User: The target is a pyridoxamine 5'-phosphate oxidase N-terminal domain-containing protein.

Target sequence: MAILDQLGAEQYVSVTTYRRNGRAVSTPLWVASDGGALVVWTVEGSGKVKRIRNNPRVKIAPCDVRGRVLGESHPGTAEVLPAAHTERVRRLIVKKYGMAARVLVLSSRLRRGRAGTVAVRITLD

Starting minibinder: SYDEELFDASIPIVYKFIKKFKKAEAEGDKKKMFKVAMKHLKKVLKVFRKNGNKRDARLLTYPLLDLLFGLD

Computed backbone of the complex, before any changes:
């Protein structure tokens, strides 16, 4: 689907996750293409990860750096990947975002350790 | 290469920043945590801008804040 490729090429995507009471929470994230899916890299134990574990339904839209939505929102399913996948996804992020990602990976390692972050795989409906 | 020199220049900035940030966090000083984060973000942005990486500098801002605070 062409939209998957377009979203994977965006600088930022707004990923909407849902609380138990159904309230939506949207977060701008870096994103990379990973085969027929999208992947994001974020903090293990963050609210967005907890929400995905409780409810894997998400919506994804292109956004600007402040999270302002720039296009259509697309429904999908999110899966928190096992820890073994985190390093591979970090490499995809480094390939896409270059030196900014390398600085972020160093900062993440020093702040949280390797186990403090996680990859999330998103498939579109 | 040029990209490696940029990365090397950022390393001491990141180490110093993380050390100060973790100290403020251990003290429970959330105001200082934010102040330290914003100050060091400005320093990293300066390095990237000086070396012609204005686009990369902008990309770093949100992901760094997410890493520090676990943005929702």
């Amino acid at each position: 689907m062409a939209i998957l490729d377009q979203l994977g090429a965006e600088q930022y995507v707004s990923v909407t996750t849902y609380r138990r009471n159904g309230r939506a929470v949207s977060t701008p994230l870096w994103v990379a293409s990973d085969g027929g899916a999208l992947v994001v890299w974020t903090v293990e134990g963050s609210g967005k990860v907890k929400r995905i574990r409780n409810n894997p339904r998400v919506k994804i839209a292109p956004c600007d750096v402040r999270g302002r939505v720039l296009g259509e929102s697309h429904p999908g399913t999110a899966e928190v990947l096992p820890a073994a996948h985190t390093e591979r996804v970090r490499r995809l992020i480094v390939k896409k975002y270059g030196m900014a990602a390398r600085v972020l990976v160093l900062s993440s390692r020093l702040r949280r350790g390797r186990a403090g972050t996680v990859a999330v795989r998103i498939t579109l409906d | 290469s040029y990209d490696e020199e940029l990365f090397d220049a950022s390393i001491p900035i990141v180490y110093k920043f993380i050390k100060k940030f973790k100290k403020a966090e251990a003290e429970g000083d959330k105001k200082k945590m934010f102040k330290v984060a914003m100050k060091h973000l400005k320093k990293v942005l300066k390095v990237f801008r000086k070396n012609g990486n204005k686009r990369d500098a902008r990309l770093l801002t949100y992901p760094l804040l997410d890493l520090l605070f676990g943005l929702d």

All structures and effects on binding discussed here are computed rather than measured. In the first round, what does the binder substitution K22E do?

Expert: Predicted affinity falls, so the starting design remains the parent. K22, in helix 1, hydrogen-bonds to the backbone of target L110 and rests against target R111. The variant cannot be placed reliably, so its contacts are unknown. Glutamate cannot donate that hydrogen bond, which may explain the loss.

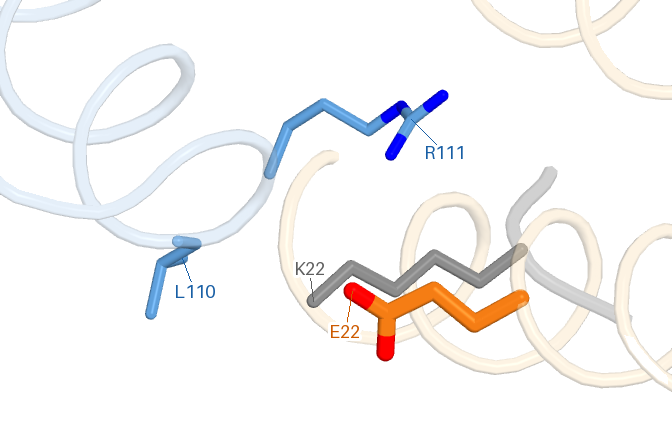
K22E beside target L110 and R111, with the old side chain gray, the new one orange and target residues blue. These views use one predicted model apiece and draw its polar contacts as dashes; the description keeps to bonds found in a majority of the models.

User: What about I11D, also in helix 1?

Expert: Predicted affinity is about the same, and the parent stays. I11 only grazes target L106, and aspartate finds no lasting partner. There seems to be little contact to lose, though the binder also adopts a different pose, which complicates the comparison.

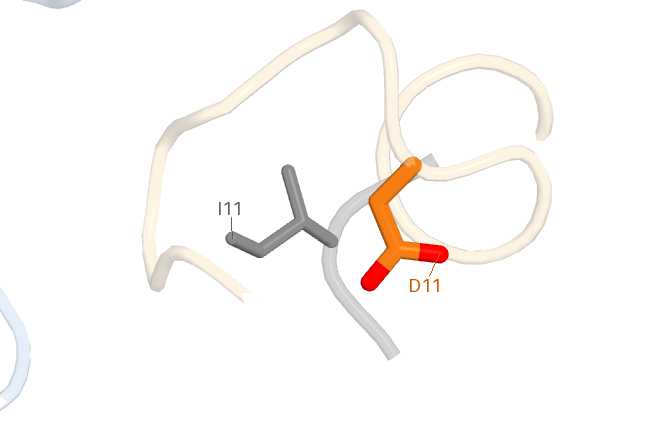
I11D, with the old binder superimposed on the new pose and no target residue near enough to draw.

User: And Y15L, a turn further along?

Expert: It lowers predicted affinity, so Y15 is kept. The tyrosine lies against target L110, while the leucine variant has no dependable bound structure. Leucine may lack the reach this position needs, but there are no new contacts to check that against.

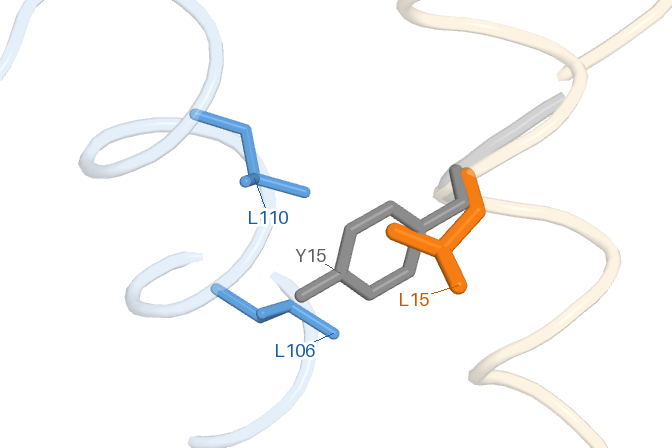
Y15L with target L106 and L110.

User: What happens with L67N in helix 3?

Expert: Predicted affinity rises, and this becomes the parent. Like leucine, asparagine sits against target L104 and S108 and makes a backbone hydrogen bond to target R112. It adds a hydrogen bond to S108, and binder V44 gains contact with target V103. An amide plausibly suits this partly polar spot by pairing with the serine while preserving the packing.

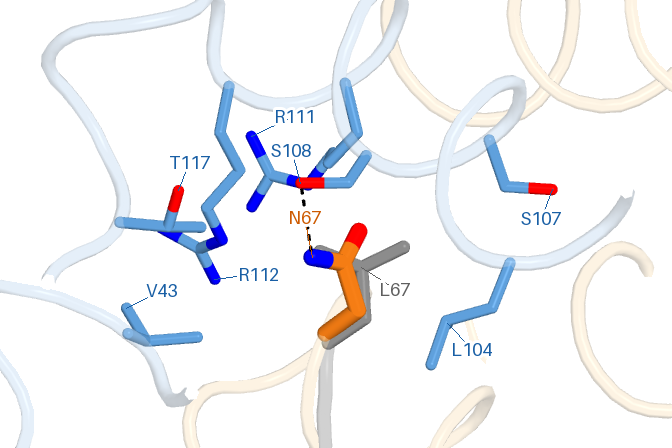
L67N among target residues including L104, S108 and R112.

User: How does F7Q fare on that parent?

Expert: Predicted affinity falls, and the substitution is dropped. F7, in helix 1, lies across target M99, R102 and V103, whereas glutamine only brushes R102. The salt bridge from binder E4 to target R102 also disappears. The ring probably covers this largely nonpolar patch in a way a flexible, polar side chain cannot.

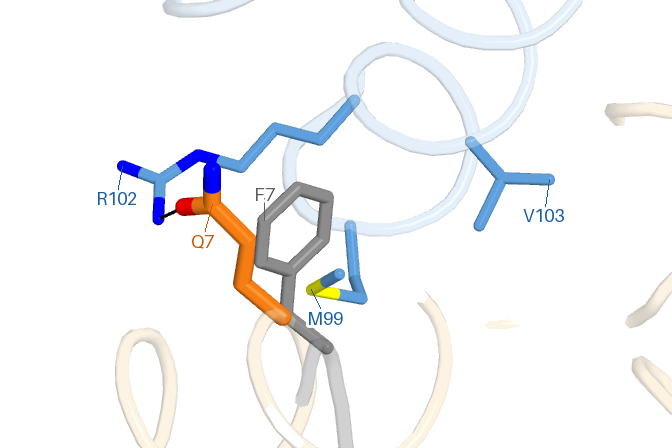
F7Q facing target M99, R102 and V103.

User: What does F17M do?

Expert: Predicted affinity rises sharply, so F17M joins L67N in the parent. F17, in helix 1, has no consistent target contact, and methionine only just reaches target S107. Meanwhile, binder I18 loses contact with target S107, and binder V44 with target V103. These contacts don't explain so large a gain. A flexible side chain might let the binder's helices settle better, but that is conjecture.

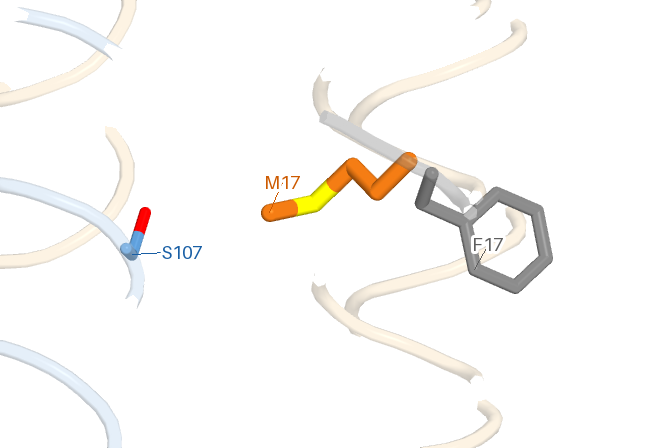
F17M near target S107.

User: Suppose Y15R and N67T are made together?

Expert: Predicted affinity holds level, and neither is carried forward. In the parent, Y15 contacts target L106 and L110, while arginine merely skims L110. Threonine at 67 keeps the packing against target S108 and the backbone bond to target R112, but trades target L104 for R111 and loses the S108 hydrogen bond. Binder L68 also stops packing against R111. Neither the ring at 15 nor that hydrogen bond appears indispensable, although one substitution could be masking the other.

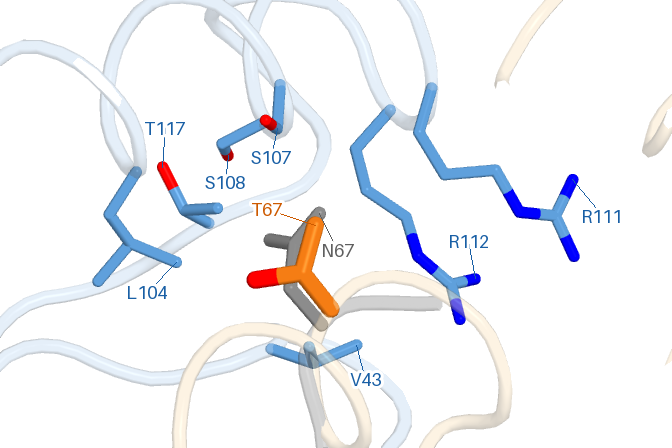
N67T with target residues including L104, S108, R111 and R112.

User: What about R58L in helix 3?

Expert: There is no real change in predicted affinity, so R58 stays. Both side chains make only glancing contact with target Y12 and V65, suggesting that charge matters little here. Binder N67 loses its packing with target L104, and binder L68 with target R111, at no evident net cost.

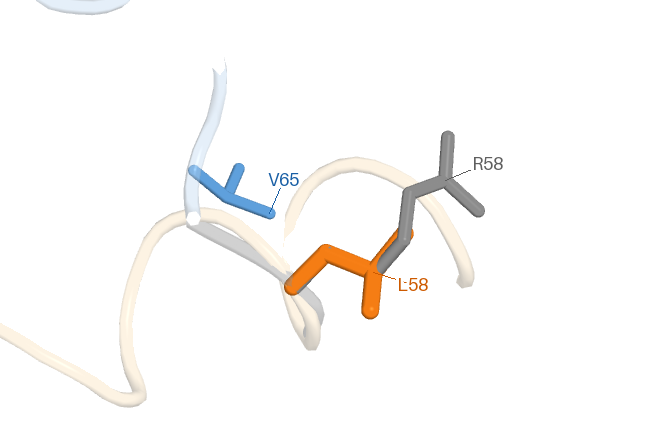
R58L next to target V65.

User: And D66L, in the same helix?

Expert: Predicted affinity is essentially unchanged, and the parent stands. D66 forms a salt bridge with target K48, which leucine gives up for light contact with target T27 and P28. Binder L64 gains target L104, while binder Y15, L59 and P63 lose their packing with target L106, W30 and L104, respectively. The salt bridge may be worth little overall, as often happens when water competes for the charges.

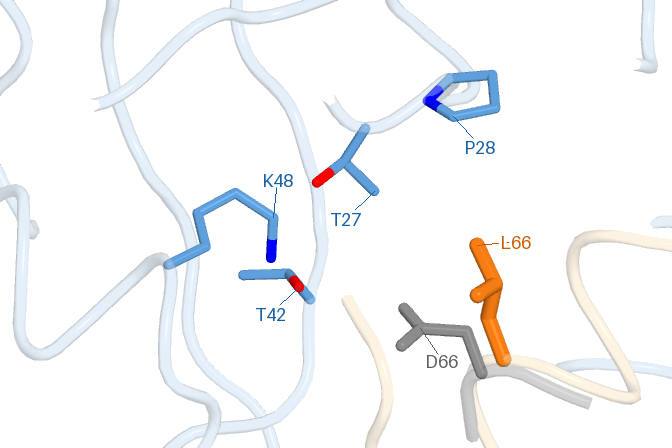
D66L with target T27, P28, T42 and K48.

User: What comes of Y62L?

Expert: It leaves predicted affinity about where it was and is not adopted. From helix 3, Y62 leans on target T27 and P28, while leucine meets target Y12, P28 and V65. One set of packing contacts seems to replace the other, so the aromatic ring looks optional.

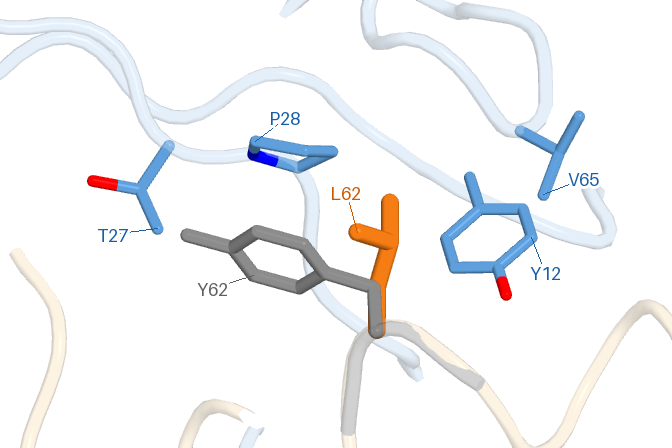
Y62L among target Y12, T27, P28 and V65.

User: The next round pairs L6V with Y62R. What is the result?

Expert: Predicted affinity rises, and both enter the parent. In helix 1, valine keeps the contact L6 makes with target M99. Arginine at 62 stays against target P28 but lets go of target T27. Elsewhere, binder D56 and L64 gain target A100 and L104, respectively, and binder D72 gains a backbone hydrogen bond with target K48. Binder Y15 loses target L106, binder P63 loses target L104, and the salt bridge from binder D66 to K48 breaks. The benefit may come from a small resettling of the interface, and it cannot be assigned to either substitution alone.

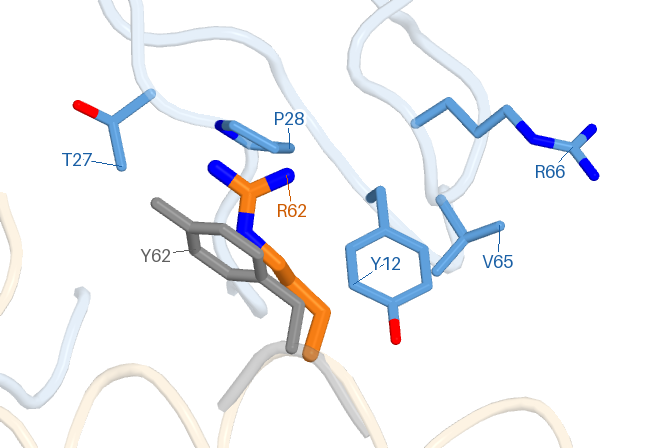
Y62R with target Y12, T27, P28, V65 and R66.

User: How about F21Y together with F69I?

Expert: The pair lowers predicted affinity and is set aside. Either ring at 21, in helix 1, rests against target R111, and either residue at 69, in helix 3, scarcely reaches target R112. Binder S10, R62 and P63 even gain contacts, with target V103, Y12 and L104, respectively. The contacts don't account for the fall, and either substitution could be responsible.

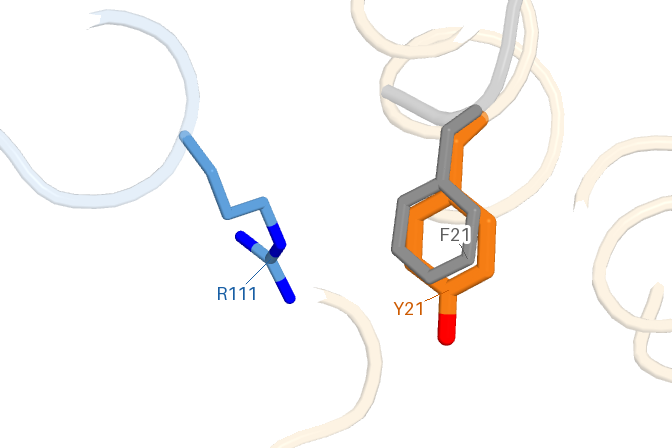
F21Y alongside target R111.

User: What does I18L do in helix 1?

Expert: Predicted affinity hardly moves, so I18 remains. Both isomers fit against target L110 and R111. Binder Y15 regains target L106, while binder K22 loses its packing with R111. Nonpolar bulk of this size seems to serve with either branching pattern.

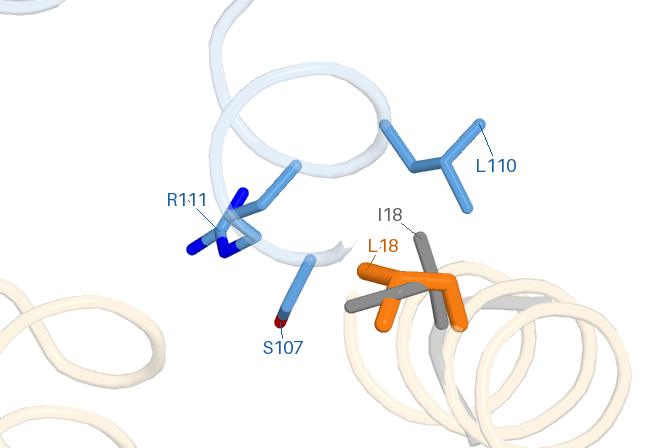
I18L with target S107, L110 and R111.

User: And E4W, near the start of that helix?

Expert: Predicted affinity stays level, and E4 is retained. Its salt bridge with target R102 gives way to tryptophan lying against the same arginine, and binder D3 loses contact with target M99. Aromatic rings pair well with arginine, so the new contact may roughly repay what is lost.

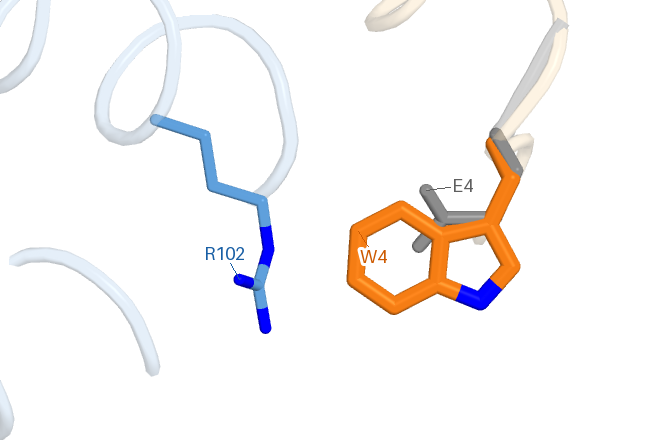
E4W beside target R102.

User: What happens with N53F?

Expert: Predicted affinity rises, making this the new parent. N53, in the loop before helix 3, hardly reaches target M99, whereas phenylalanine settles against it. Binder D56 also gains contact with M99 and hydrogen bonds to the backbone of target M99 and A100, though binder D72 loses a backbone bond with target K48. Methionine is a good partner for an aromatic ring, and the gain plausibly reflects both that packing and the new bonds nearby.

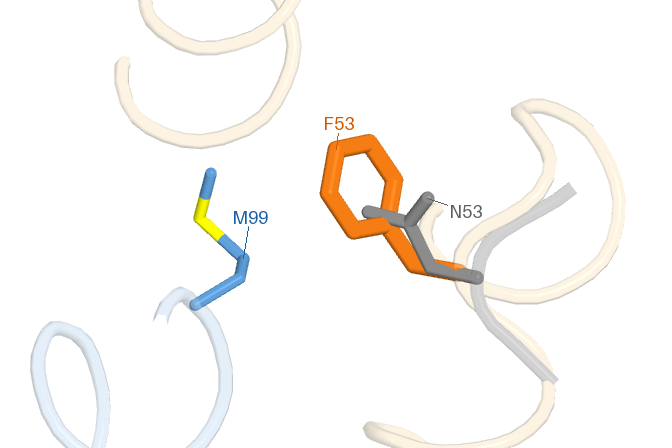
N53F next to target M99.

User: What about L64N combined with G70D?

Expert: Predicted affinity falls steeply, and the parent is kept. L64, in helix 3, lightly touches target L104 and S107, while asparagine hydrogen-bonds to target Y12 and contacts target W30 and L104. G70, in the terminal loop, grazes target S46 and R112, and aspartate forms a salt bridge with R112. Binder V44 gains target V103, but binder L59 loses its backbone hydrogen bond to target W30, and binder N67 loses target V43.

The new polar contacts may not repay the cost of burying an amide, losing glycine's flexibility or disturbing the backbone bond. This round cannot separate those possibilities.

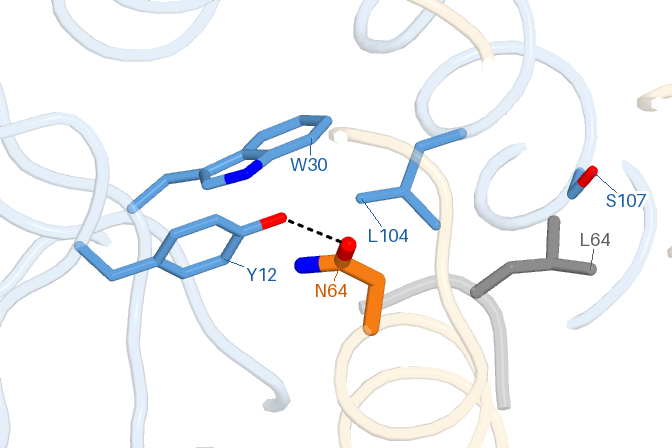
L64N among target Y12, W30, L104 and S107.

User: How does L60F fare?

Expert: Predicted affinity is much the same, so L60 stays. Both side chains reach from helix 3 to target A100, V103 and L104. Binder S10 gains target V103, and binder N67 loses target V43. This nonpolar patch apparently accepts a larger residue without rewarding it.

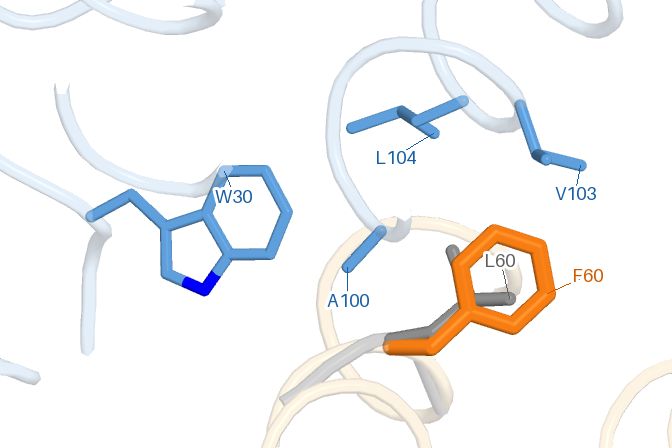
L60F with target W30, A100, V103 and L104.

User: Which design ranks best overall?

Expert: It is the parent carrying L6V, F17M, N53F, Y62R and L67N. Its predicted affinity is far above that of the starting design, and its interface is modelled with confidence.

Its sequence is: SYDEEVFDASIPIVYKMIKKFKKAEAEGDKKKMFKVAMKHLKKVLKVFRKNGFKRDARLLTRPLLDNLFGLD

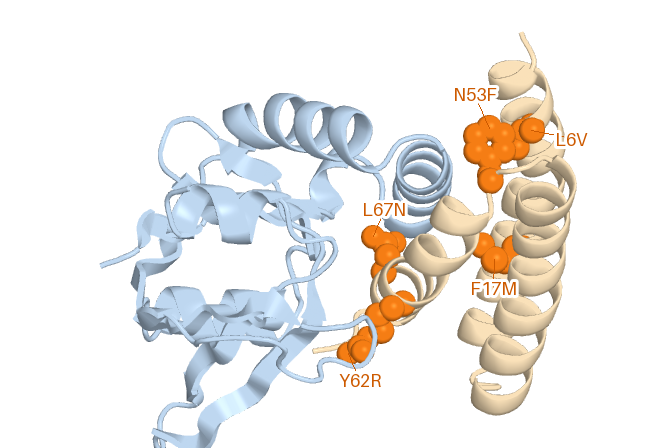
The whole final complex, with the target pale blue, the binder pale orange and the side chains that differ from the start as orange spheres.

User: What does this target want from a binder?

Expert: The predictions favor broad, mostly nonpolar coverage of the target's helical stretch from M99 to R112. Binder F7, F48 and F53 gather aromatic rings around target M99, with V6 alongside, and leucine or phenylalanine at binder position 60 covers target A100, V103 and L104. Further along, binder V14, Y15, F21 and either isoleucine or leucine at 18 cover target L106, L110 and R111. Binder K22 bonds to the L110 backbone, and binder E25 pairs with R111.

In helix 3, binder L59 and P63 sit against target Y12 and W30, with backbone hydrogen bonds from L59. At binder position 67, near target S108, a small polar residue is favored over leucine. Methionine is strongly favored over phenylalanine at binder position 17 despite little direct contact, and V6 with R62 is favored as a pair. Binder positions 4, 11, 58 and 66 tolerate the substitutions tried.

The predictions argue against glutamine at binder position 7, leucine at 15 and glutamate at 22, against F21Y with F69I, and most strongly against L64N with G70D. They favor new polar contacts where the existing packing and backbone bonds are largely preserved, but an added hydrogen bond or salt bridge is no guarantee of higher predicted affinity.